Biochemist: What surface does this nanobody cover on its target, the chloroplastic UV-B-induced protein At3g17800 from Arabidopsis thaliana?

The target sequence is: ASSASNDASSGSSPKPIAPLQLQSPAGQFLSQILVSHPHLVPAAVEQQLEQLQTDRDSQGQNKDSASVPGTDIVLYRRIAELKENERRRTLEEILYALVVQKFMEANVSLVPSVSPSSDPSGRVDTWPTKVEKLERLHSPEMYEMIHNHLALILGSRMGDLNSVAQISKLRVGQVYAASVMYGYFLKRVDQRFQLEKTMKILPGGSDESKTSVEQAEGTATYQAAVSSHPEVGAFAGGVSAKGFGSEIKPSRLRSYVMSFDAETLQRYATIRSREAVGIIEKHTEALFGKPEIVITPEGTVDSSKDEQIKISFGGMKRLVLEAVTFGSFLWDVESHVDARYHFVLN

The starting nanobody is: QVQLVESGGGVVQPGRSLRLSCAASEFEFKWYVMGWYRQAPGKQRELVASNNWSGGYYNYADSVQGRFTISRDNSKNTMYLQMNSLKPEDTAVYYCATIWRSAYLKDMSHWGQGTQVTVSS

Structure prediction before any mutation:
């Protein structure tokens, strides 16, 4: 009668549902709901956004109190700074909770950390290598771009997913963060593409005869879109950027992006809110740690002293697909929240 | 709107010293790897010195090693470049800028307007 009921505390701690632990009062509340009743997270978020809106309206009424005689202007300014910081943290954690909830709806578990396990191999990738759920979350056109992104990262090893690499943990984390940013960009572009495709207003969209020219220009545009993260091409040893055309497929979304001028492309490649950038940073640090880095005189990261990890190419593929999906969900979640509580400045 | 402001530039004779300052408003240095860059006329902008968000790790271009010292005071959101034994080759516009927000997020979006340093006899 005593055996089974006591095993909840003896065998394991609860597996975290996400790597980042939320710290704000709103975040801790949403974390409890994520565990117990994840279908209620959207309603709980709406309540939190209503509170933020009320607080902002109250702060508008308090602007004049800084001009009242006898008010300590230094104290008043410091209180306003604390409130703004708390608002920012609350928004970050609302965004994160909604992204985590979207992963739960998709029945995809987030990798909780990237560290050696008790596994005898010493590999960090003990997570499942089945990726079909992640692949199905994206439109066919978006997946074409994701496939090419994977080909650049994995190189010739796209077909050899069981082989294992020993590689800098810092570089894997940089590829992860770049892949999150790329997924955000891709979702933003894909939504515009799908709308214009439905309305039959795609630029040059009826003619495949331009494939060879579009492939050359699309390759340049693709590299420009990921140029903020040169580490993406370096994972496979630098080979993937050149002589790689046999694994790079033509892509309808790449052709579409080629119609953007440089200003538009730069705008779409930029994360719109500071809060979304903040959760990308914190999420990636929760996965990979927060190492000190040194910039070489040439402006590159010196990774010579960085921790090395063992990861299979299948494990890396799964990790990159998760990162792209995270970025894609973040675009949707940021847009949803901004529509209800305006916080995006751009 | 400018978030970084450099100061301390000027015209000096070779062998003398200058101290540049970079003051931040509306964001905090403690989250960033920061750098000093310079651009001489007709040349590409180059990284001269950098340090990490804690201020404990430094790197310098070979051309300034031993002569320049980067430092920061995160409580004042101010970064400094002490430039000793100045040479005519150090003549350039000097900029402070962000490089990385974390180990994982390159962020070179914040630049100062620059301060002129001229070393002439």
């Amino acid at each position: 009668a005593s055996s089974a009921s006591n095993d909840a505390s003896s065998g394991s701690s609860p597996k975290p549902i996400a790597p980042l632990q939320l710290q704000s009062p709103a975040g801790q509340f949403l974390s409890q709901i994520l565990v117990s009743h994840p279908h209620l997270v959207p309603a709980a978020v709406e309540q939190q956004l209503e509170q933020l809106q009320t607080d902002r309206d109250s702060q508008g009424q308090n602007k004049d109190s800084a001009s009242v005689p006898g008010t300590d202007i230094v104290l008043y300014r410091r209180i306003a700074e604390l409130k703004e910081n708390e608002r920012r943290r609350t928004l970050e954690e609302i965004l994160y909770a909604l992204v985590v909830q979207k992963f739960m709806e998709a029945n995809v578990s987030l990798v909780p950390s990237v560290s050696p396990s008790s596994d005898p191999s010493g590999r960090v990738d003990t997570w499942p290598t089945k990726v079909e759920k992640l692949e199905r979350l994206h439109s066919p056109e978006m997946y074409e771009m994701i496939h090419n992104h994977l080909a650049l990262i994995l190189g010739s090893r796209m077909g050899d997913l069981n082989s294992v690499a020993q590689i800098s943990k810092l570089r894997v984390g940089q590829v992860y963060a770049a892949s999150v940013m790329y997924g955000y960009f891709l979702k933003r572009v894909d939504q515009r593409f799908q709308l214009e495709k439905t309305m039959k207003i795609l630029p040059g969209g009826s003619d495949e005869s331009k494939t060879s020219v579009e492939q050359a220009e699309g390759t340049a545009t693709y590299q420009a879109a990921v140029s903020s993260h040169p580490e993406v091409g370096a994972f496979a040893g630098g080979v993937s950027a050149k002589g790689f055309g046999s694994e790079i497929k033509p892509s309808r979304l790449r052709s579409y992006v080629m119609s953007f001028d440089a200003e538009t492309l730069q705008r779409y490649a930029t994360i719109r809110s500071r809060e979304a950038v903040g959760i990308i940073e914190k999420h990636t640090e929760a996965l990979f740690g927060k190492p000190e880095i040194v910039i070489t005189p040439e402006g590159t990261v010196d990774s010579s002293k960085d921790e090395q990890i063992k990861i299979s190419f299948g494990g890396m593929k799964r990790l990159v697909l998760e990162a792209v999906t995270f970025g894609s969900f973040l675009w949707d979640v940021e847009s949803h929240v901004d529509a209800r509580y305006h916080f995006v400045l751009n | 709107q400018v978030q970084l402001v450099e100061s301390g530039g000027g015209v000096v004779q070779p062998g003398r010293s200058l101290r540049l300052s970079c003051a931040a408003s509306e964001f905090e240095f403690k989250w960033y790897v920061m750098g000093w860059y310079r651009q001489a006329p007709g040349k590409q902008r180059e990284l001269v010195a950098s340090n990490n968000w804690s201020g404990g790790y430094y790197n310098y271009a070979d051309s300034v090693q031993g002569r320049f010292t980067i430092s920061r005071d995160n409580s004042k959101n101010t970064m400094y470049l002490q430039m000793n034994s100045l040479k005519p080759e150090d003549t350039a516009v000097y900029y402070c800028a962000t490089i990385w927000r974390s180990a994982y997020l390159k962020d070179m979006s914040h630049w100062g307007q620059g301060t002129q340093v001229t070393v002439s006899s």

Structural biologist: It covers a helical patch around target Gln174 and Glu281, and an adjoining loop and strand running through Glu292, Ile293 and Ile295. CDR3 meets the helices and reaches the strand, while CDR1 and CDR2 lie along the loop and strand. Numbering is sequential along each chain, with no antibody scheme. Every structure and outcome here is predicted rather than measured.

Biochemist: What does K106F do in CDR3?

Structural biologist: Predicted affinity falls sharply. Binder Lys106 only grazes target Ser228 and Pro230, yet with phenylalanine the nanobody cannot be placed reliably. Such light contacts don't explain so large a loss.

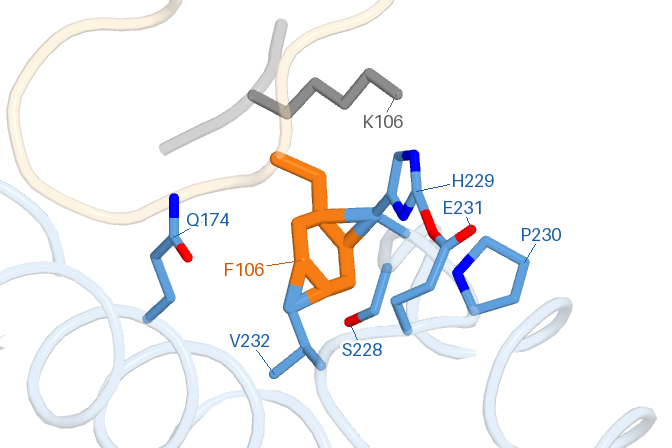
K106F near target Gln174 and Ser228 to Val232, with the old side chain gray, the new one orange and target residues blue. Throughout, dashed lines are the polar contacts of just the one model drawn; some don't hold up in repeat predictions, and the text doesn't count them.

Biochemist: And N52H, in CDR2?

Structural biologist: That mutant is a poorer predicted binder. Binder Asn52 hydrogen-bonds to target Glu292, whereas histidine leaves the binding mode uncertain. Its ring may be too bulky beside that loop.

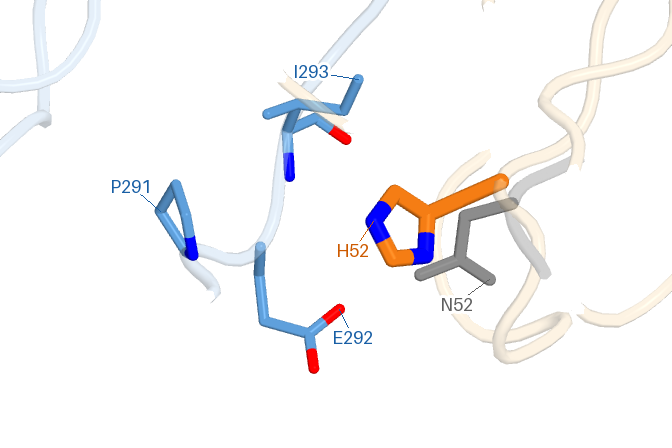
N52H beside target Pro291, Glu292 and Ile293.

Biochemist: What about N52S?

Structural biologist: Predicted affinity rises greatly, and this becomes the parent sequence, the one later mutants are built on and compared with. Ser52 keeps the hydrogen bond to target Glu292 and also packs against it. Binder Leu47 gains contact with target Ile295 and Pro297, and binder Ser50 replaces Asn59 in bonding to the Ile295 backbone, though binder Val33 and Trp53 lose some packing. A smaller hydrogen-bonding side chain probably lets this face settle better against the strand.

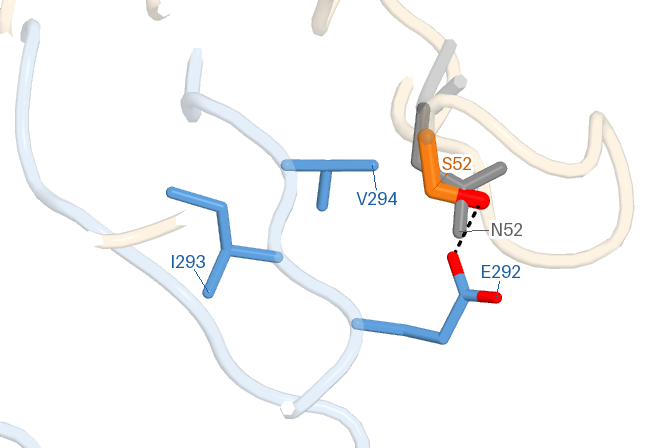
N52S beside target Glu292, Ile293 and Val294.

Biochemist: How does L105P fare in CDR3?

Structural biologist: It is predicted to be severely damaging. Binder Leu105 rests against target Met181, Ile280 and Glu281, and the mutant has no dependable pose. Proline likely sacrifices that hydrophobic reach while constraining the loop's backbone.

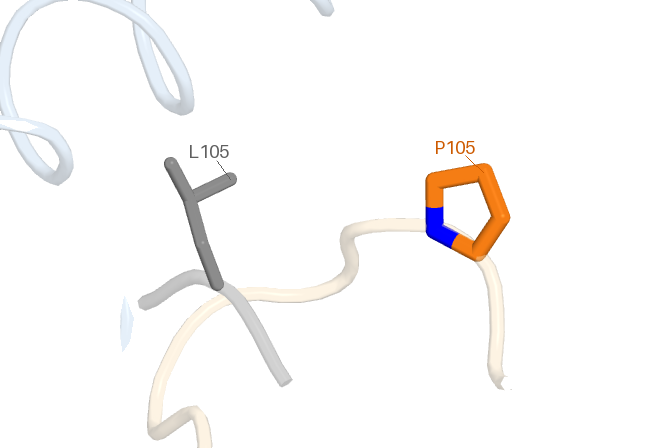
L105P, with the parent binder overlaid on the mutant's pose.

Biochemist: And I99N, in the same loop?

Structural biologist: This is a far poorer predicted binder. Binder Ile99 lies against target Ile295, and with asparagine no convincing complex emerges. A polar amide is presumably a poor partner for that hydrocarbon side chain.

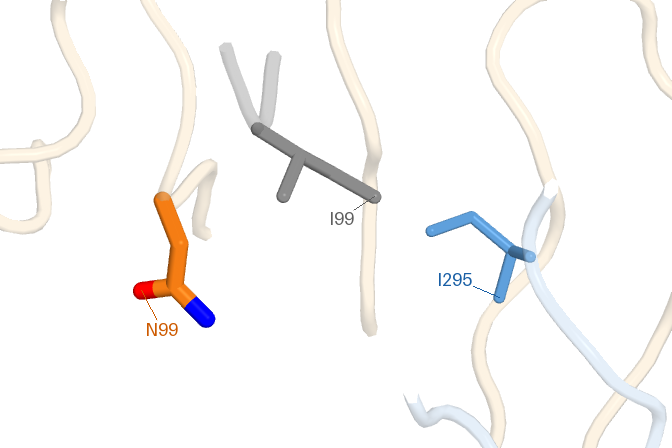
I99N beside target Ile295.

Biochemist: What happens with N51F in CDR2?

Structural biologist: Predicted affinity falls. Either residue only brushes target Val294, but binder Trp53 loses contact with target Lys290, and binder Tyr57 with target Val294 and Asp302. The ring may act indirectly, by shifting CDR2.

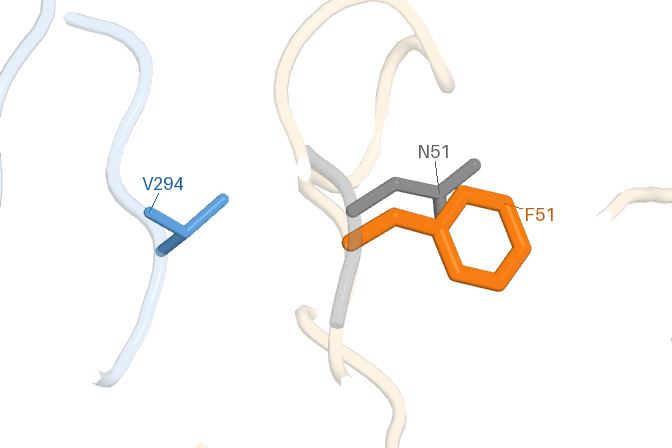
N51F near target Val294.

Biochemist: And N51M?

Structural biologist: It is predicted to be tolerated, with no clear gain, so the parent sequence stays. Methionine also just skims target Val294. Binder Glu26 gains a salt bridge to target Arg274 and binder Phe27 meets target Arg88, while binder Trp100 loses target Ile295.

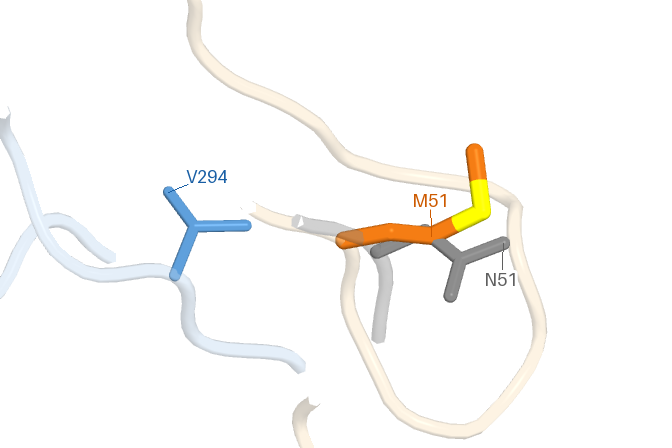
N51M near target Val294.

Biochemist: What about N51I?

Structural biologist: That substitution is predicted to be advantageous and joins the parent sequence. Contact with target Val294 remains marginal, and binder Asn59 loses its packing against target Thr296, so the contacts don't explain the gain. Perhaps compact, branched isoleucine supports CDR2 better than polar asparagine, flexible methionine or bulky phenylalanine.

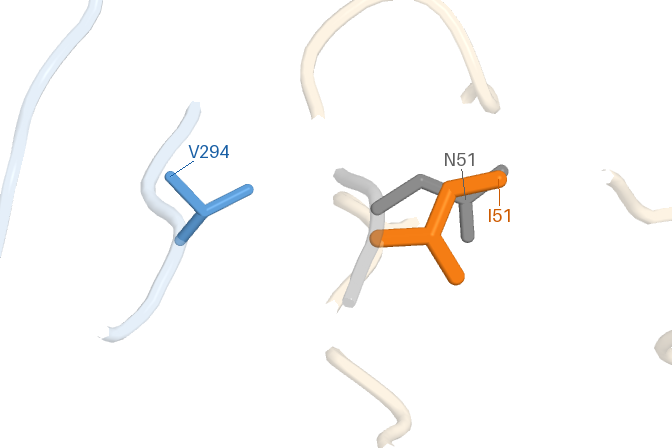
N51I near target Val294.

Biochemist: How does V33N/S102V/Y104Q do, across CDR1 and CDR3?

Structural biologist: Predicted affinity falls steeply, with no trustworthy pose. In the parent sequence, Val33 touches target Ile293 and Ser102 touches target Glu281. Binder Tyr104 nestles among target Leu170, Gly173, Gln174, Thr284 and Glu285, and hydrogen-bonds to the backbone of Phe288 and Gly289. Losing that ring is a plausible cause, but the substitutions aren't separated.

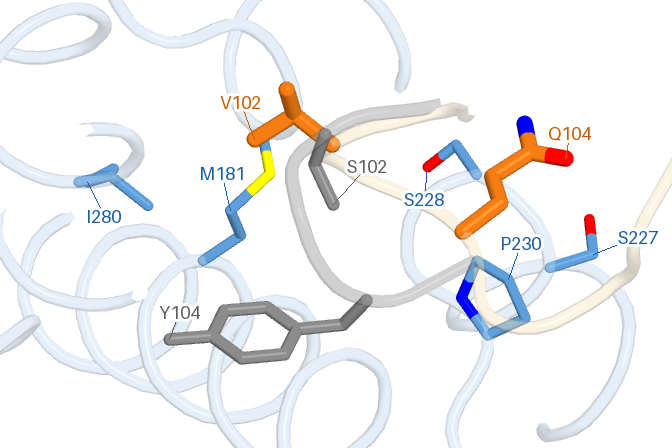
Y104Q and S102V, with the parent binder overlaid on the mutant's pose, near target Met181, Ser227, Ser228, Pro230 and Ile280.

Biochemist: And W53A/Y57M, in CDR2?

Structural biologist: Predicted affinity is about unchanged, and the pair isn't kept. Binder Trp53 leans on target Lys290 and Glu292, whereas alanine scarcely reaches Glu292. Binder Tyr57 contacts target Ser304, and methionine adds Glu292, Val294, Asp302 and Ser303. Elsewhere, binder Phe27 and Asn59 gain packing and CDR3 loses some, so gains and losses may cancel.

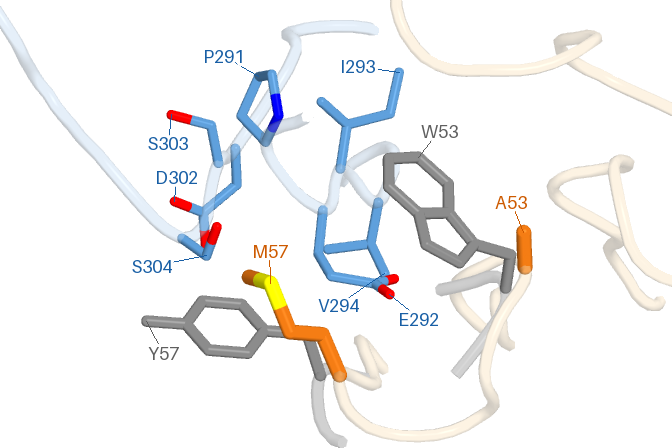
W53A/Y57M beside target Pro291 to Val294 and Asp302 to Ser304.

Biochemist: What does V33F/I51R/L105F do, with a substitution in each CDR?

Structural biologist: It makes a much poorer predicted binder. Beforehand, binder Val33 meets target Ile293, Ile51 grazes target Val294, and Leu105 sits against target Met181 and Glu281. Afterwards, the nanobody's placement is uncertain. All three side chains grow, so crowding is plausible, though none can be blamed individually.

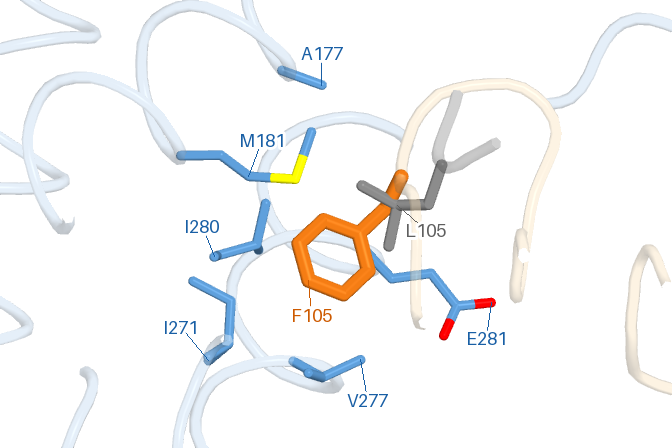
L105F among target Ala177, Met181, Ile271, Val277, Ile280 and Glu281.

Biochemist: And W31S/V33T/W53Y, in CDR1 and CDR2?

Structural biologist: Predicted affinity rises, and all three enter the parent sequence. Binder Trp31 hardly reaches target Glu281 and Lys290, whereas serine hydrogen-bonds to Glu281. Binder Thr33 trades valine's packing against target Ile293 for a hydrogen bond to its backbone. Binder Tyr53 keeps tryptophan's contacts with target Lys290 and Glu292 and adds a hydrogen bond to Glu292.

Binder Tyr57 and Ser102 also gain bonds to target Asp302 and Glu285, respectively, although binder Ala61 and Trp100 lose some packing. Hydroxyls seem to suit these carboxylates and the exposed backbone, but the credit belongs to the set.

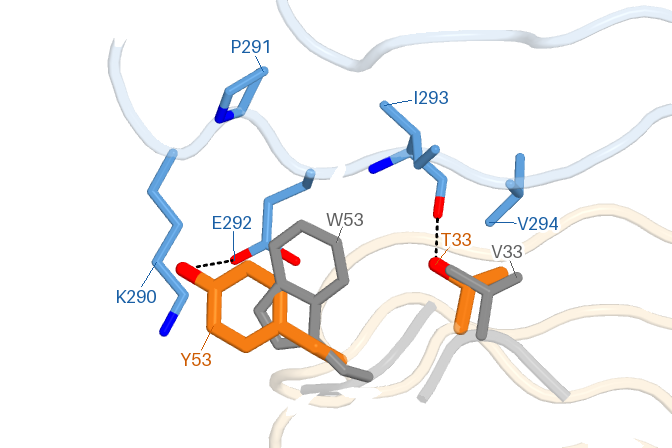
W53Y and V33T along target Lys290 to Val294.

Biochemist: What about S50D, in CDR2?

Structural biologist: It is predicted to be damaging. Binder Ser50 hydrogen-bonds to the backbone of target Ile295, while aspartate merely presses against that residue. Binder Asn59 picks up a bond there, but Thr33 loses its bond to target Ile293, and Leu47 loses target Ile295 and Thr296. A carboxylate cannot donate a hydrogen bond as serine does, and may be costly to bury here.

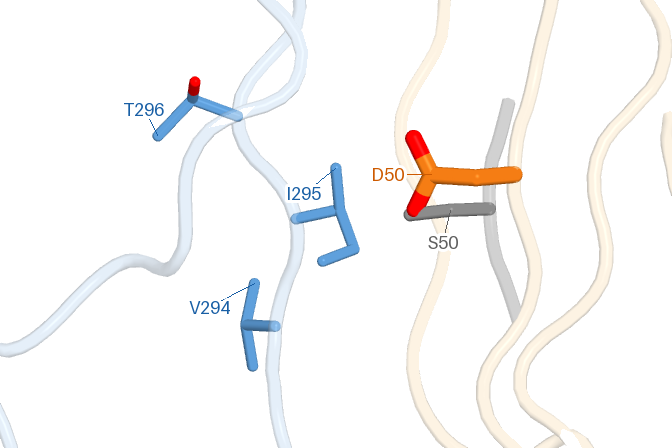
S50D beside target Val294, Ile295 and Thr296.

Biochemist: How does T33V/Y53W/A103K fare?

Structural biologist: Predicted affinity falls a long way, and no reliable complex is modelled. Restoring valine and tryptophan removes the hydroxyls that bond to target Ile293 and Glu292. In CDR3, Ala103 fits against target Pro291 and Ile293 while its backbone bonds to target Gln174, so lysine may lack room. Since Val33 and Trp53 both appear in earlier parent sequences, lysine is the likelier cause, though it isn't tested alone.

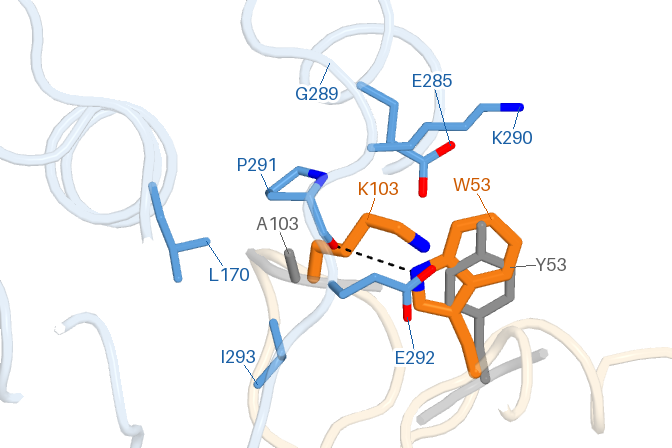
A103K and Y53W near target Leu170, Glu285 and Gly289 to Ile293.

Biochemist: Which sequence comes out best overall?

Structural biologist: The one carrying W31S/V33T/N51I/N52S/W53Y. It is a far better predicted binder than the start, with a confidently modelled interface.

Its sequence is: QVQLVESGGGVVQPGRSLRLSCAASEFEFKSYTMGWYRQAPGKQRELVASISYSGGYYNYADSVQGRFTISRDNSKNTMYLQMNSLKPEDTAVYYCATIWRSAYLKDMSHWGQGTQVTVSS

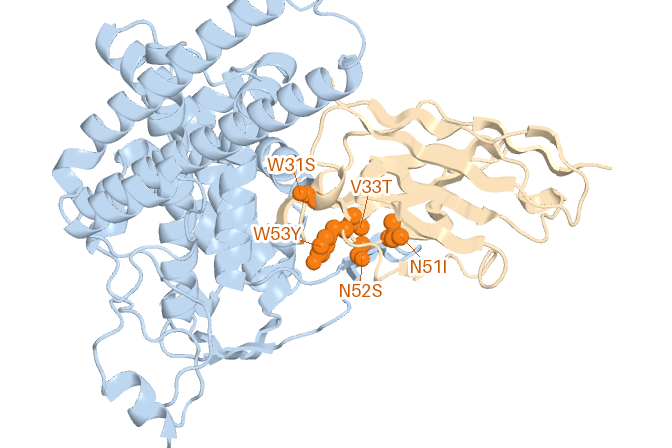
The whole final complex, with the target pale blue, the binder pale orange and side chains that differ from the start as orange spheres.

Biochemist: So what does this target want from a binder?

Structural biologist: The predictions favor hydrophobic packing from CDR3, with aliphatic Ile99 against target Ile295 and Leu105 against target Met181 and Ile280. The best design also keeps small Ala103, aromatic Tyr104 between the helices, and Arg101 in a salt bridge with target Glu281, though none of those is tested alone.

In CDR1 and CDR2, they favor hydroxyls: Ser52 and Tyr53 for target Glu292, Ser31 for target Glu281, and Thr33 and Ser50 for the strand's backbone. The evidence is clearest for Ser50 and Ser52. Isoleucine does best of the residues tried at binder position 51, despite making little contact.

On the binder, they disfavor aspartate at 50, phenylalanine at 51 or 106, histidine at 52, asparagine at 99 and proline at 105. Every mutant that alters CDR3 has much lower predicted affinity, so the predictions favor preserving that loop and tuning the residues that face the target's strand and acidic side chains.